The site on FlbD, a flagellar protein from Microbacteriaceae, posed a problem of mixed chemistry. A single helix presented a cluster of aspartates at one end, a largely nonpolar stretch of alanines and leucines beside an arginine, and a tyrosine near the other end. A nearby loop added a hydrophobic side chain and more positive charge. A 70-residue, three-helix minibinder had to accommodate all of these at once.

Target sequence: MISVTRLNGQRFAVNQDLIEQVREIPDTTLVLVDGTTYNITETYDQVSDLIDLAHARVLAAAYNLRAGTAEVIHTETTVAPGAPIRKGGLL

Starting binder: SLSPSEIAFLEIAEVLIRVLKRKLPNISPGKVEEFFQRLLKIFEDNLGKSMEDIFELMLAELYRFIAENQ

In silico complex, binder last:
């Protein structure tokens, strides 16, 4: 869920996975997959940040679920978590 | 091969770098690499914590890094 603000100042939460488009007309408009629209005060860039950070939080929460249900595991040649993860510097 | 926690770290780091580049659109590749190295150190220093706790530390570092480089 991401928290955003209607033009009248009311805050509400929306499921970011249901957002199909983010438009500027000229206010930011969230267009949901069911055609519902919300006009909000956050800018396009602010909404983009909220969606990205919500996704990263889901990735962090989902880590244990994936580790527990599918991957047991390969040989633990443990690459210590301090080992080089990067590939040429920039991911 | 990477462990599941290392994969999760890299996926999170990629998202945080996308946010960094949106906030600082002229940031140099060298500065992006510096940010990644700070995230990596956070991950390495906090191995006993949940990935959710590590994410909050990485998020705090994102905002600190943005403030330093505006």
């Amino acid at each position: 869920m991401i928290s955003v603000t209607r033009l009248n100042g009311q805050r509400f939460a929306v499921n970011q996975d249901l957002i199909e488009q983010v438009r500027e007309i000229p206010d930011t408009t969230l267009v949901l997959v069911d055609g519902t629209t919300y006009n909000i005060t956050e800018t396009y860039d602010q909404v983009s940040d909220l969606i990205d950070l919500a996704h990263a939080r889901v990735l962090a929460a989902a880590y244990n679920l994936r580790a527990g249900t599918a991957e047991v595991i390969h040989t633990e040649t443990t690459v210590a978590p301090g080992a080089p993860i990067r590939k040429g510097g920039l991911l | 091969s990477l462990s599941p926690s290392e994969i999760a770290f890299l996926e999170i780091a990629e998202v945080l770098i996308r946010v960094l580049k949106r906030k600082l659109p002229n940031i140099s590749p060298g500065k992006v690499e510096e940010f990644f190295q700070r995230l990596l150190k956070i991950f390495e220093d906090n191995l006993g914590k949940s990935m959710e706790d590590i994410f909050e530390l990485m998020l705090a570092e994102l905002y600190r890094f943005i403030a330093e480089n505006q």

All structures here were predicted by computer, and each outcome is a calculated assessment of the modelled interface, not a measurement.

The starting binder laid its first and third helices against the target helix, while parts of its first and second reached the loop. Each mutant was made from, and compared with, the best design up to that point, called the reference.

## Glu56Trp

With Glu56Trp, the reference was predicted to remain the better binder. Glu56, on the binder's third helix, had formed a salt bridge with target Arg57. Tryptophan removed the charge and added bulk, which may explain the loss, although the mutant could not be placed reliably enough to show its contacts.

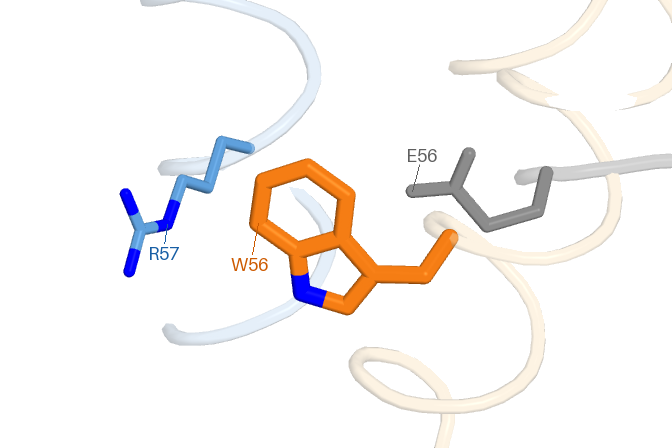
Glu56Trp beside target Arg57, with the old side chain gray, the new one orange and target residues blue. Dashes in these pictures mark polar contacts in a single prediction; a bond that most other predictions lack is treated as absent in the text.

## Leu40Ala

Predicted binding strength for Leu40Ala was about level with the reference. This second-helix leucine had only grazed target Ile85, and alanine grazed target Leu90 instead. The binder shifted and its Leu10 left Ile85, suggesting that these loop contacts were worth little.

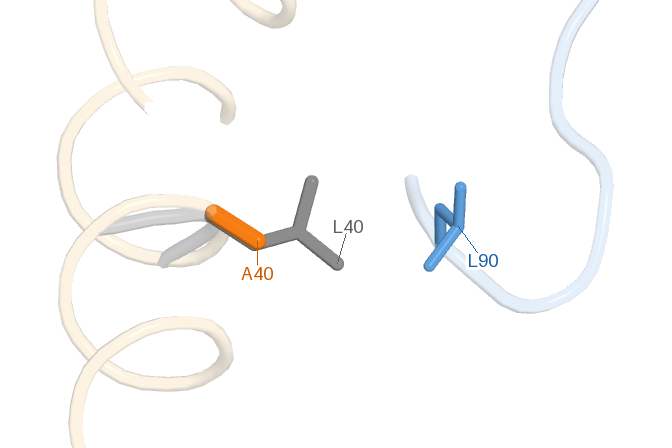
Leu40Ala near target Leu90, with the old binder laid onto the new pose.

## Gln37Asn

With Gln37Asn in place, the binder roughly matched the reference in the model. Glutamine on the second helix had brushed target Arg86, whereas the shorter asparagine found no lasting partner. The pose moved, but there was apparently little to lose here.

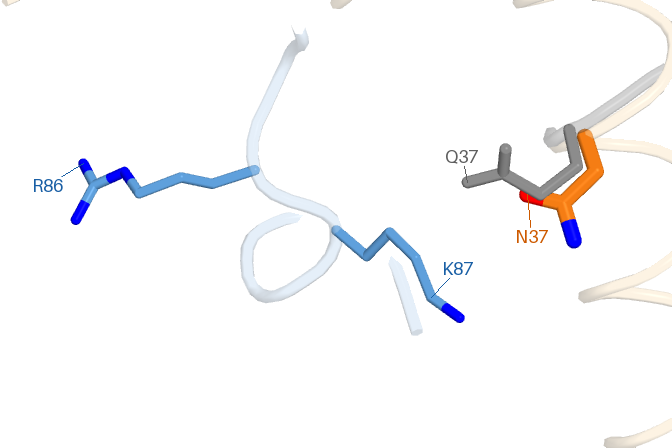
Gln37Asn with target Arg86 and Lys87.

## Leu47Pro

When Leu47Pro was introduced, computed binding held steady. Neither residue kept a contact with the target, and the position lay in a binder loop, where proline is often easier to accommodate than in a helix. The pose shifted and binder Leu10 again left target Ile85 without evident cost.

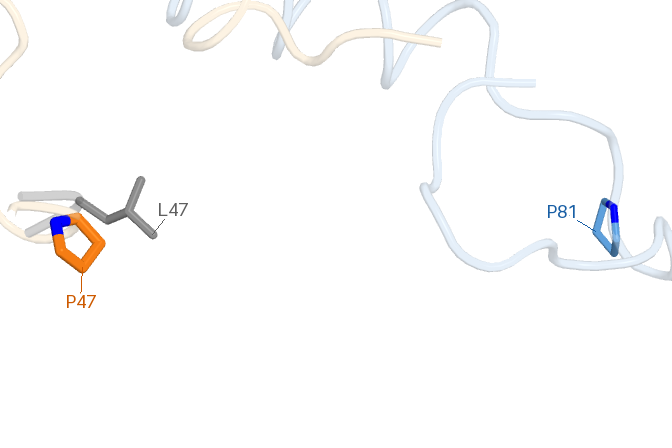
Leu47Pro with target Pro81.

## Lys23Arg

Relative to the reference, Lys23Arg made the predicted interaction stronger. Both residues formed a salt bridge from the first helix to target Asp49, but with arginine the binder resettled and its Val19 also packed against that aspartate. The guanidinium group, which offers more ways to hydrogen-bond a carboxylate, may have allowed a better fit. This mutant became the reference.

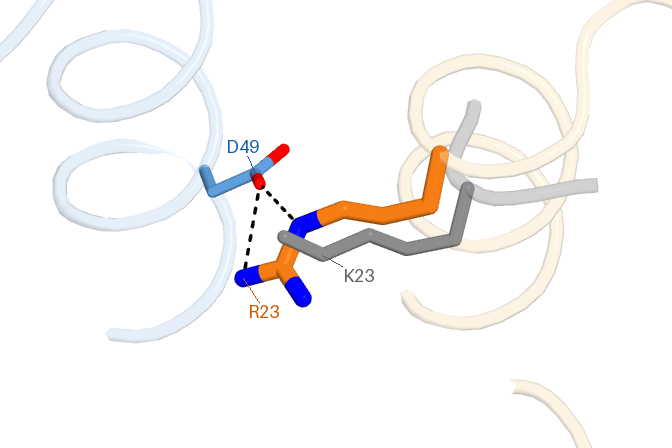
Lys23Arg at target Asp49.

## Glu11Asp/Arg23Val

Glu11Asp/Arg23Val was expected to bind far more weakly than the reference, and no dependable pose emerged. On the first helix, Glu11 had only skimmed target Leu59, while Arg23 had paired with target Asp49. Valine cannot make that salt bridge and was the likelier cause, though neither substitution was tested alone.

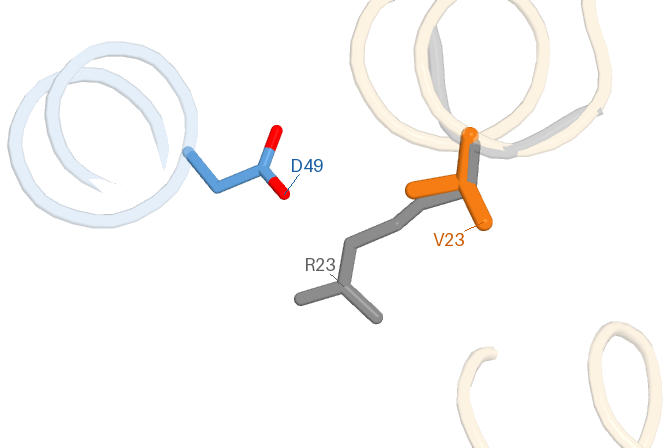
Arg23Val near target Asp49, with the mutant laid onto the earlier pose.

## Glu11Arg/Glu52Asp

Against Glu11Arg/Glu52Asp, the reference remained the better predicted binder. Arg11 packed against target Leu59 more fully than glutamate had. On the third helix, the shorter aspartate kept the hydrogen bond and packing with target Asn64, but exchanged packing on target Ala60 and Ala61 for a hydrogen bond to the Ala61 backbone. The pose shifted and binder Phe43 reached target Ile85. These mixed changes did not clearly explain the decline.

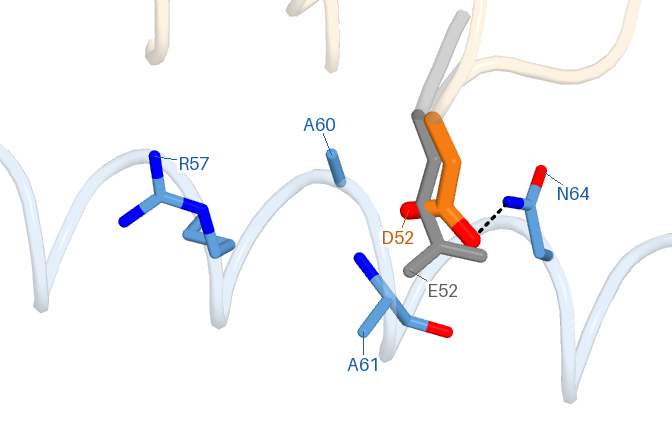
Glu52Asp with target Arg57, Ala60, Ala61 and Asn64.

## Val19Ile

Computed binding strength for Val19Ile was lower than for the reference. Valine on the first helix had nestled against target Asp49, Asp52 and Leu53. Isoleucine kept the latter two but lost Asp49 as the binder moved, suggesting little room for an extra methyl group beside the salt bridges.

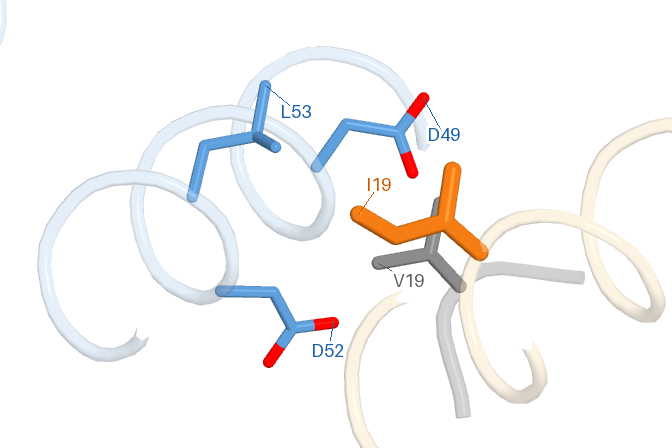
Val19Ile among target Asp49, Asp52 and Leu53.

## Arg22Met/Leu59Tyr

With Arg22Met/Leu59Tyr in place, the binder was predicted to fall far short of the reference, and its placement was uncertain. Arg22 on the first helix had bridged target Asp49 and Asp52 while lying against Asp45 and Ser48. Binder Leu59, on the third, had packed against target Leu53. Either lost charge or added bulk could have been responsible.

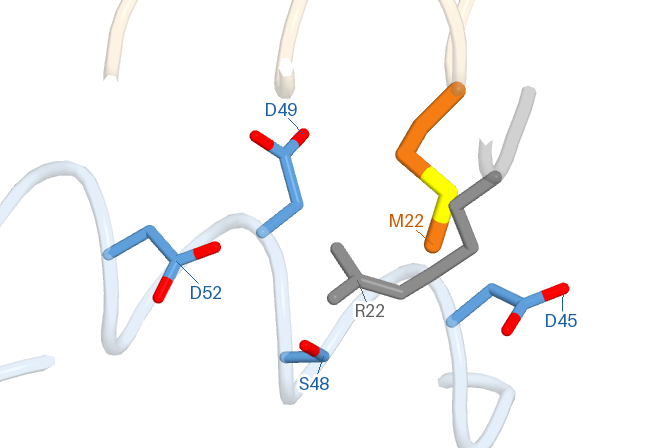
Arg22Met with target Asp45, Ser48, Asp49 and Asp52.

## Ala8Val/Glu44Tyr

When Ala8Val/Glu44Tyr was introduced, predicted binding improved. Valine on the first helix kept alanine's contact with target Tyr63 and also reached target Leu59. On the second helix, Glu44 had lacked a steady partner, whereas tyrosine lay against target Val79 and Ile85. Both plausibly buried more nonpolar surface, so neither could take sole credit. Both were carried into the new reference.

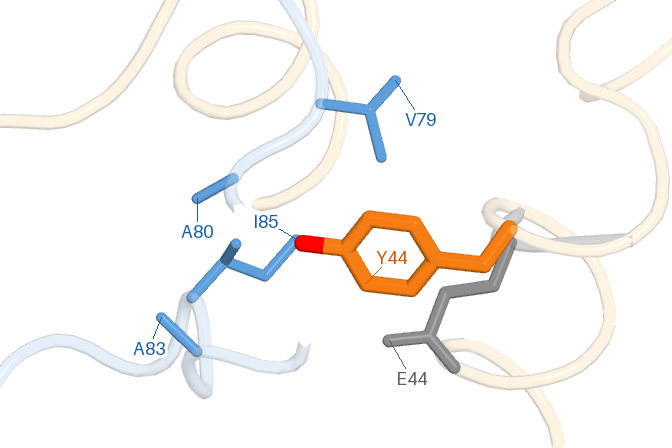
Glu44Tyr with target Val79, Ala80, Ala83 and Ile85, the old binder laid onto the new pose.

## Ser5Asp/Glu6Ile

Relative to the reference, Ser5Asp/Glu6Ile made the modelled interaction weaker. Near the start of the first helix, Asp5 kept serine's packing on target Tyr63 and added a backbone hydrogen bond to it. Glu6, however, had hydrogen-bonded to the backbone of target Ala80 and rested on target Ile85, and isoleucine did neither. The pose shifted and binder Leu40 also left Ile85, so the losses may have outweighed the gain.

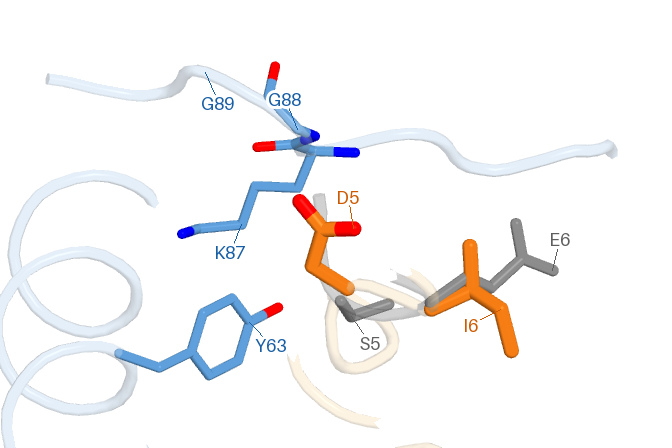
Ser5Asp/Glu6Ile with target Tyr63, Lys87, Gly88 and Gly89, the old binder laid onto the new pose.

## Ile17Val/Phe43Tyr

Ile17Val/Phe43Tyr was expected to bind about as tightly as the reference. Position 17, on the first helix, had no lasting target contact with either residue. On the second helix, tyrosine only brushed target Ile85, where phenylalanine had packed against it, so that contact seemed dispensable.

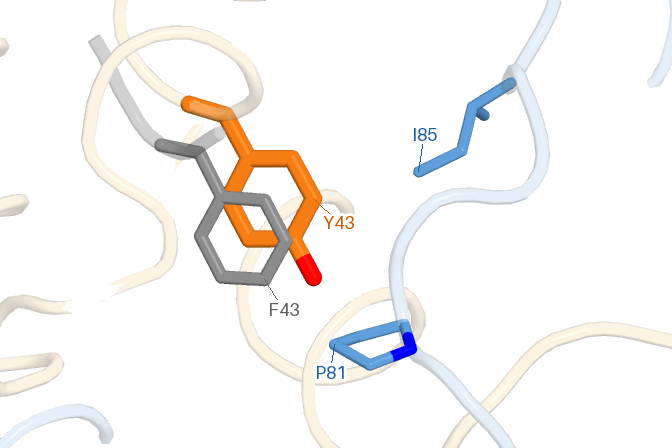
Phe43Tyr with target Pro81 and Ile85.

## Leu10Phe/Arg18Tyr

Leu10Phe/Arg18Tyr left the reference as by far the better predicted binder. On the first helix, Arg18 had formed a salt bridge with target Asp52, which tyrosine merely grazed. Phe10 lost leucine's contact with target Ile85, as did binder Leu40 in the shifted pose. Since Leu10 had left Ile85 harmlessly before, the missing charge was the stronger suspect.

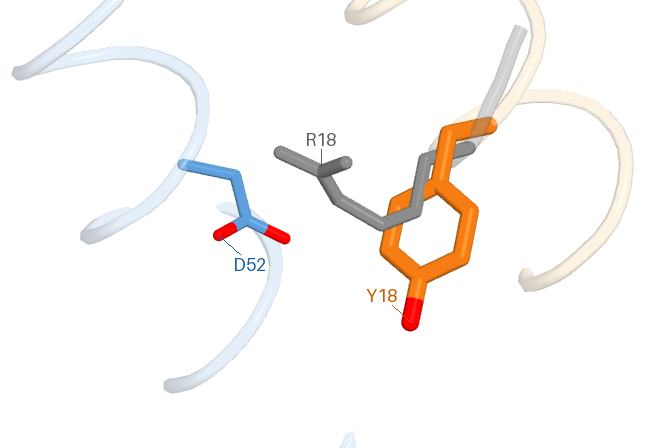
Arg18Tyr at target Asp52.

## Val15Leu

Predicted binding strength for Val15Leu was higher than for the reference. Leucine kept valine's packing from the first helix onto target Asp52 and Ala56, and extended it to target His55. Its longer reach probably filled space that valine had left open, and leucine also suits a helix better. Elsewhere, binder Glu33 gained a salt bridge with target Lys87. This mutant became the reference.

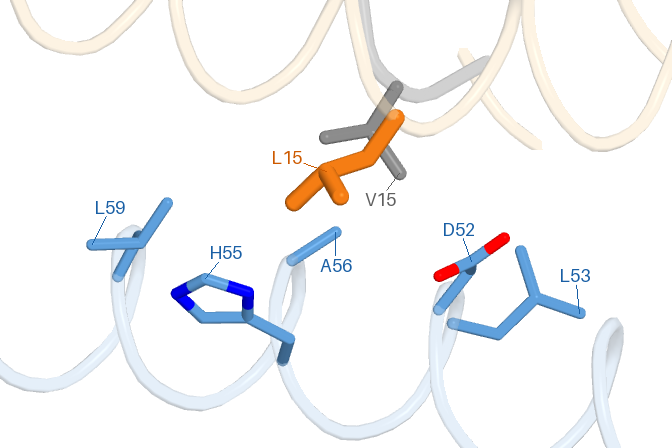
Val15Leu among target Asp52, Leu53, His55, Ala56 and Leu59.

## Leu15Asn

With Leu15Asn in place, the binder underperformed the reference in the model. Asparagine retained only target Ala56, giving up Asp52 and His55, and binder Phe43 came away from target Ile85. Together with the valine result, this suggested that the position needed both reach and nonpolar character.

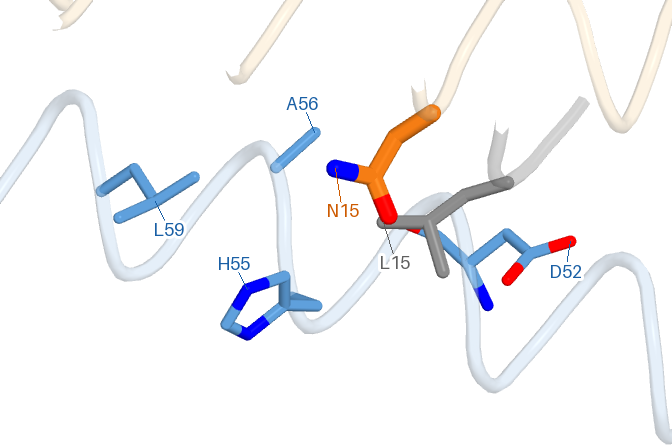
Leu15Asn with target Asp52, His55, Ala56 and Leu59.

## Leu40Ala/Glu52Ser

When Leu40Ala/Glu52Ser was introduced, computed binding held steady. Serine gave up glutamate's packing on target Ala60, Ala61 and Asn64, but still hydrogen-bonded to Asn64, now also through backbone. Ala40 lost target Ile85, as did binder Phe9, Leu10 and Phe43 when the pose moved. Packing on that loop residue again appeared expendable.

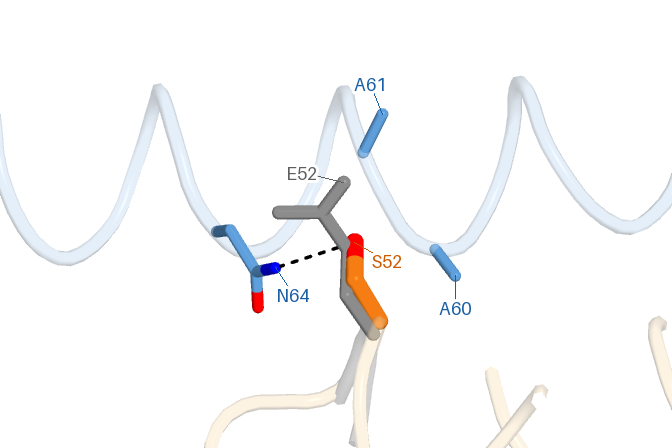
Glu52Ser with target Ala60, Ala61 and Asn64.

## Glu6Ile/Phe55Met

Relative to the reference, Glu6Ile/Phe55Met made the predicted interaction weaker. Phe55, on the third helix, had covered target Ala56, Arg57 and Ala60, and the slimmer methionine missed Ala56. Ile6 lost glutamate's contact with target Ile85. In the shifted pose, binder Phe9 and Leu10 also left Ile85, and the Glu33 bridge to target Lys87 broke. Either substitution could have contributed.

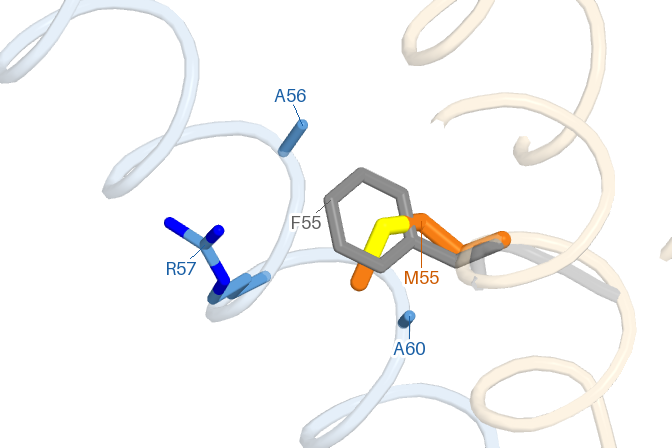
Phe55Met with target Ala56, Arg57 and Ala60, the old binder laid onto the new pose.

## Ser5Ala/Tyr63Glu

Ser5Ala/Tyr63Glu was expected to bind about as tightly as the reference. Alanine packed on target Tyr63 as serine had, suggesting that the hydroxyl was unnecessary. The binder's own Tyr63, on the third helix, had only skimmed target Leu53, and glutamate made no lasting contact. The pose shifted, drawing binder Glu6, Phe9 and Leu10 off target Ile85 without apparent penalty.

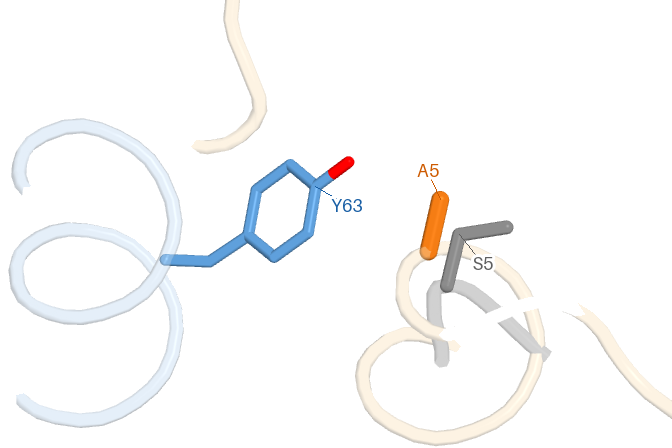
Ser5Ala at target Tyr63.

## Glu6Leu/Arg22His

Against Glu6Leu/Arg22His, the reference was predicted to be much the better binder. Histidine, shorter and mostly uncharged, offered a hydrogen bond to target Asp49 in place of arginine's salt bridges to Asp49 and Asp52 and its packing on Asp45 and Ser48. The pose moved, binder Leu6, Phe9 and Leu10 missed target Ile85, and Glu33 lost target Lys87. Both mutants lacking Arg22 had fared very poorly, implicating it without isolating it.

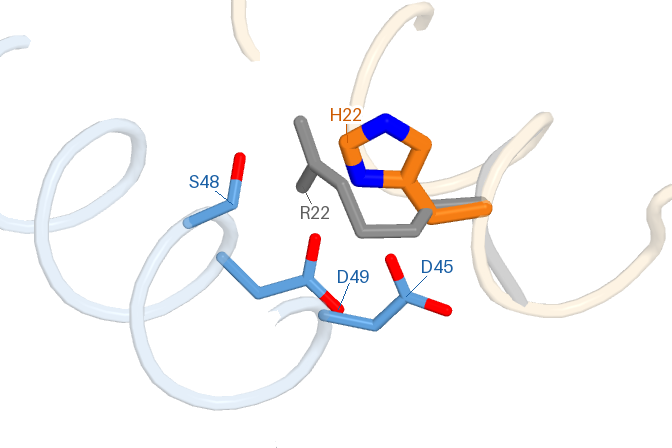
Arg22His with target Asp45, Ser48 and Asp49, the old binder laid onto the new pose.

## What the target favored

The best design combined Ala8Val, Val15Leu, Lys23Arg and Glu44Tyr. It was predicted to bind far better than the starting design, with a reliably modelled interface in which Tyr44 now rested on target Pro84.

Final binder: SLSPSEIVFLEIAELLIRVLKRRLPNISPGKVEEFFQRLLKIFYDNLGKSMEDIFELMLAELYRFIAENQ

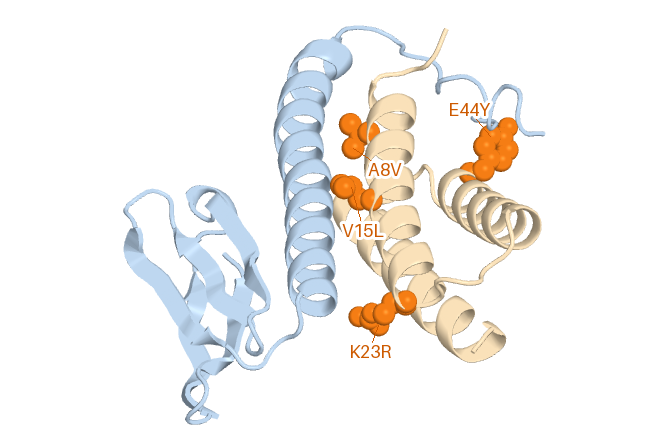
The final complex, with the target pale blue, the binder pale orange and side chains that differ from the start as orange spheres.

Above all, the predictions favored arginine at binder positions 18, 22 and 23, facing target Asp49 and Asp52. Every large decline involved losing one of these, though always alongside another substitution. They also favored an acid at binder position 56, opposite target Arg57.

Along the target helix, the models preferred closely sized nonpolar side chains: valine over isoleucine at binder position 19, and leucine over valine or asparagine at 15. Val8 and Tyr44 were supported only as a pair. Binder Phe55 and Leu59 covered the stretch from target Leu53 to Ala60 and, like Glu6, were replaced only in double mutants that fared worse, so keeping them was the cautious choice.

Packing on target Ile85 came and went at little computed cost, and binder positions 37, 40 and 47 tolerated the changes tried. The predictions argued mainly against removing charge opposite the target's aspartates or Arg57, enlarging binder position 19, and placing a short polar side chain at 15.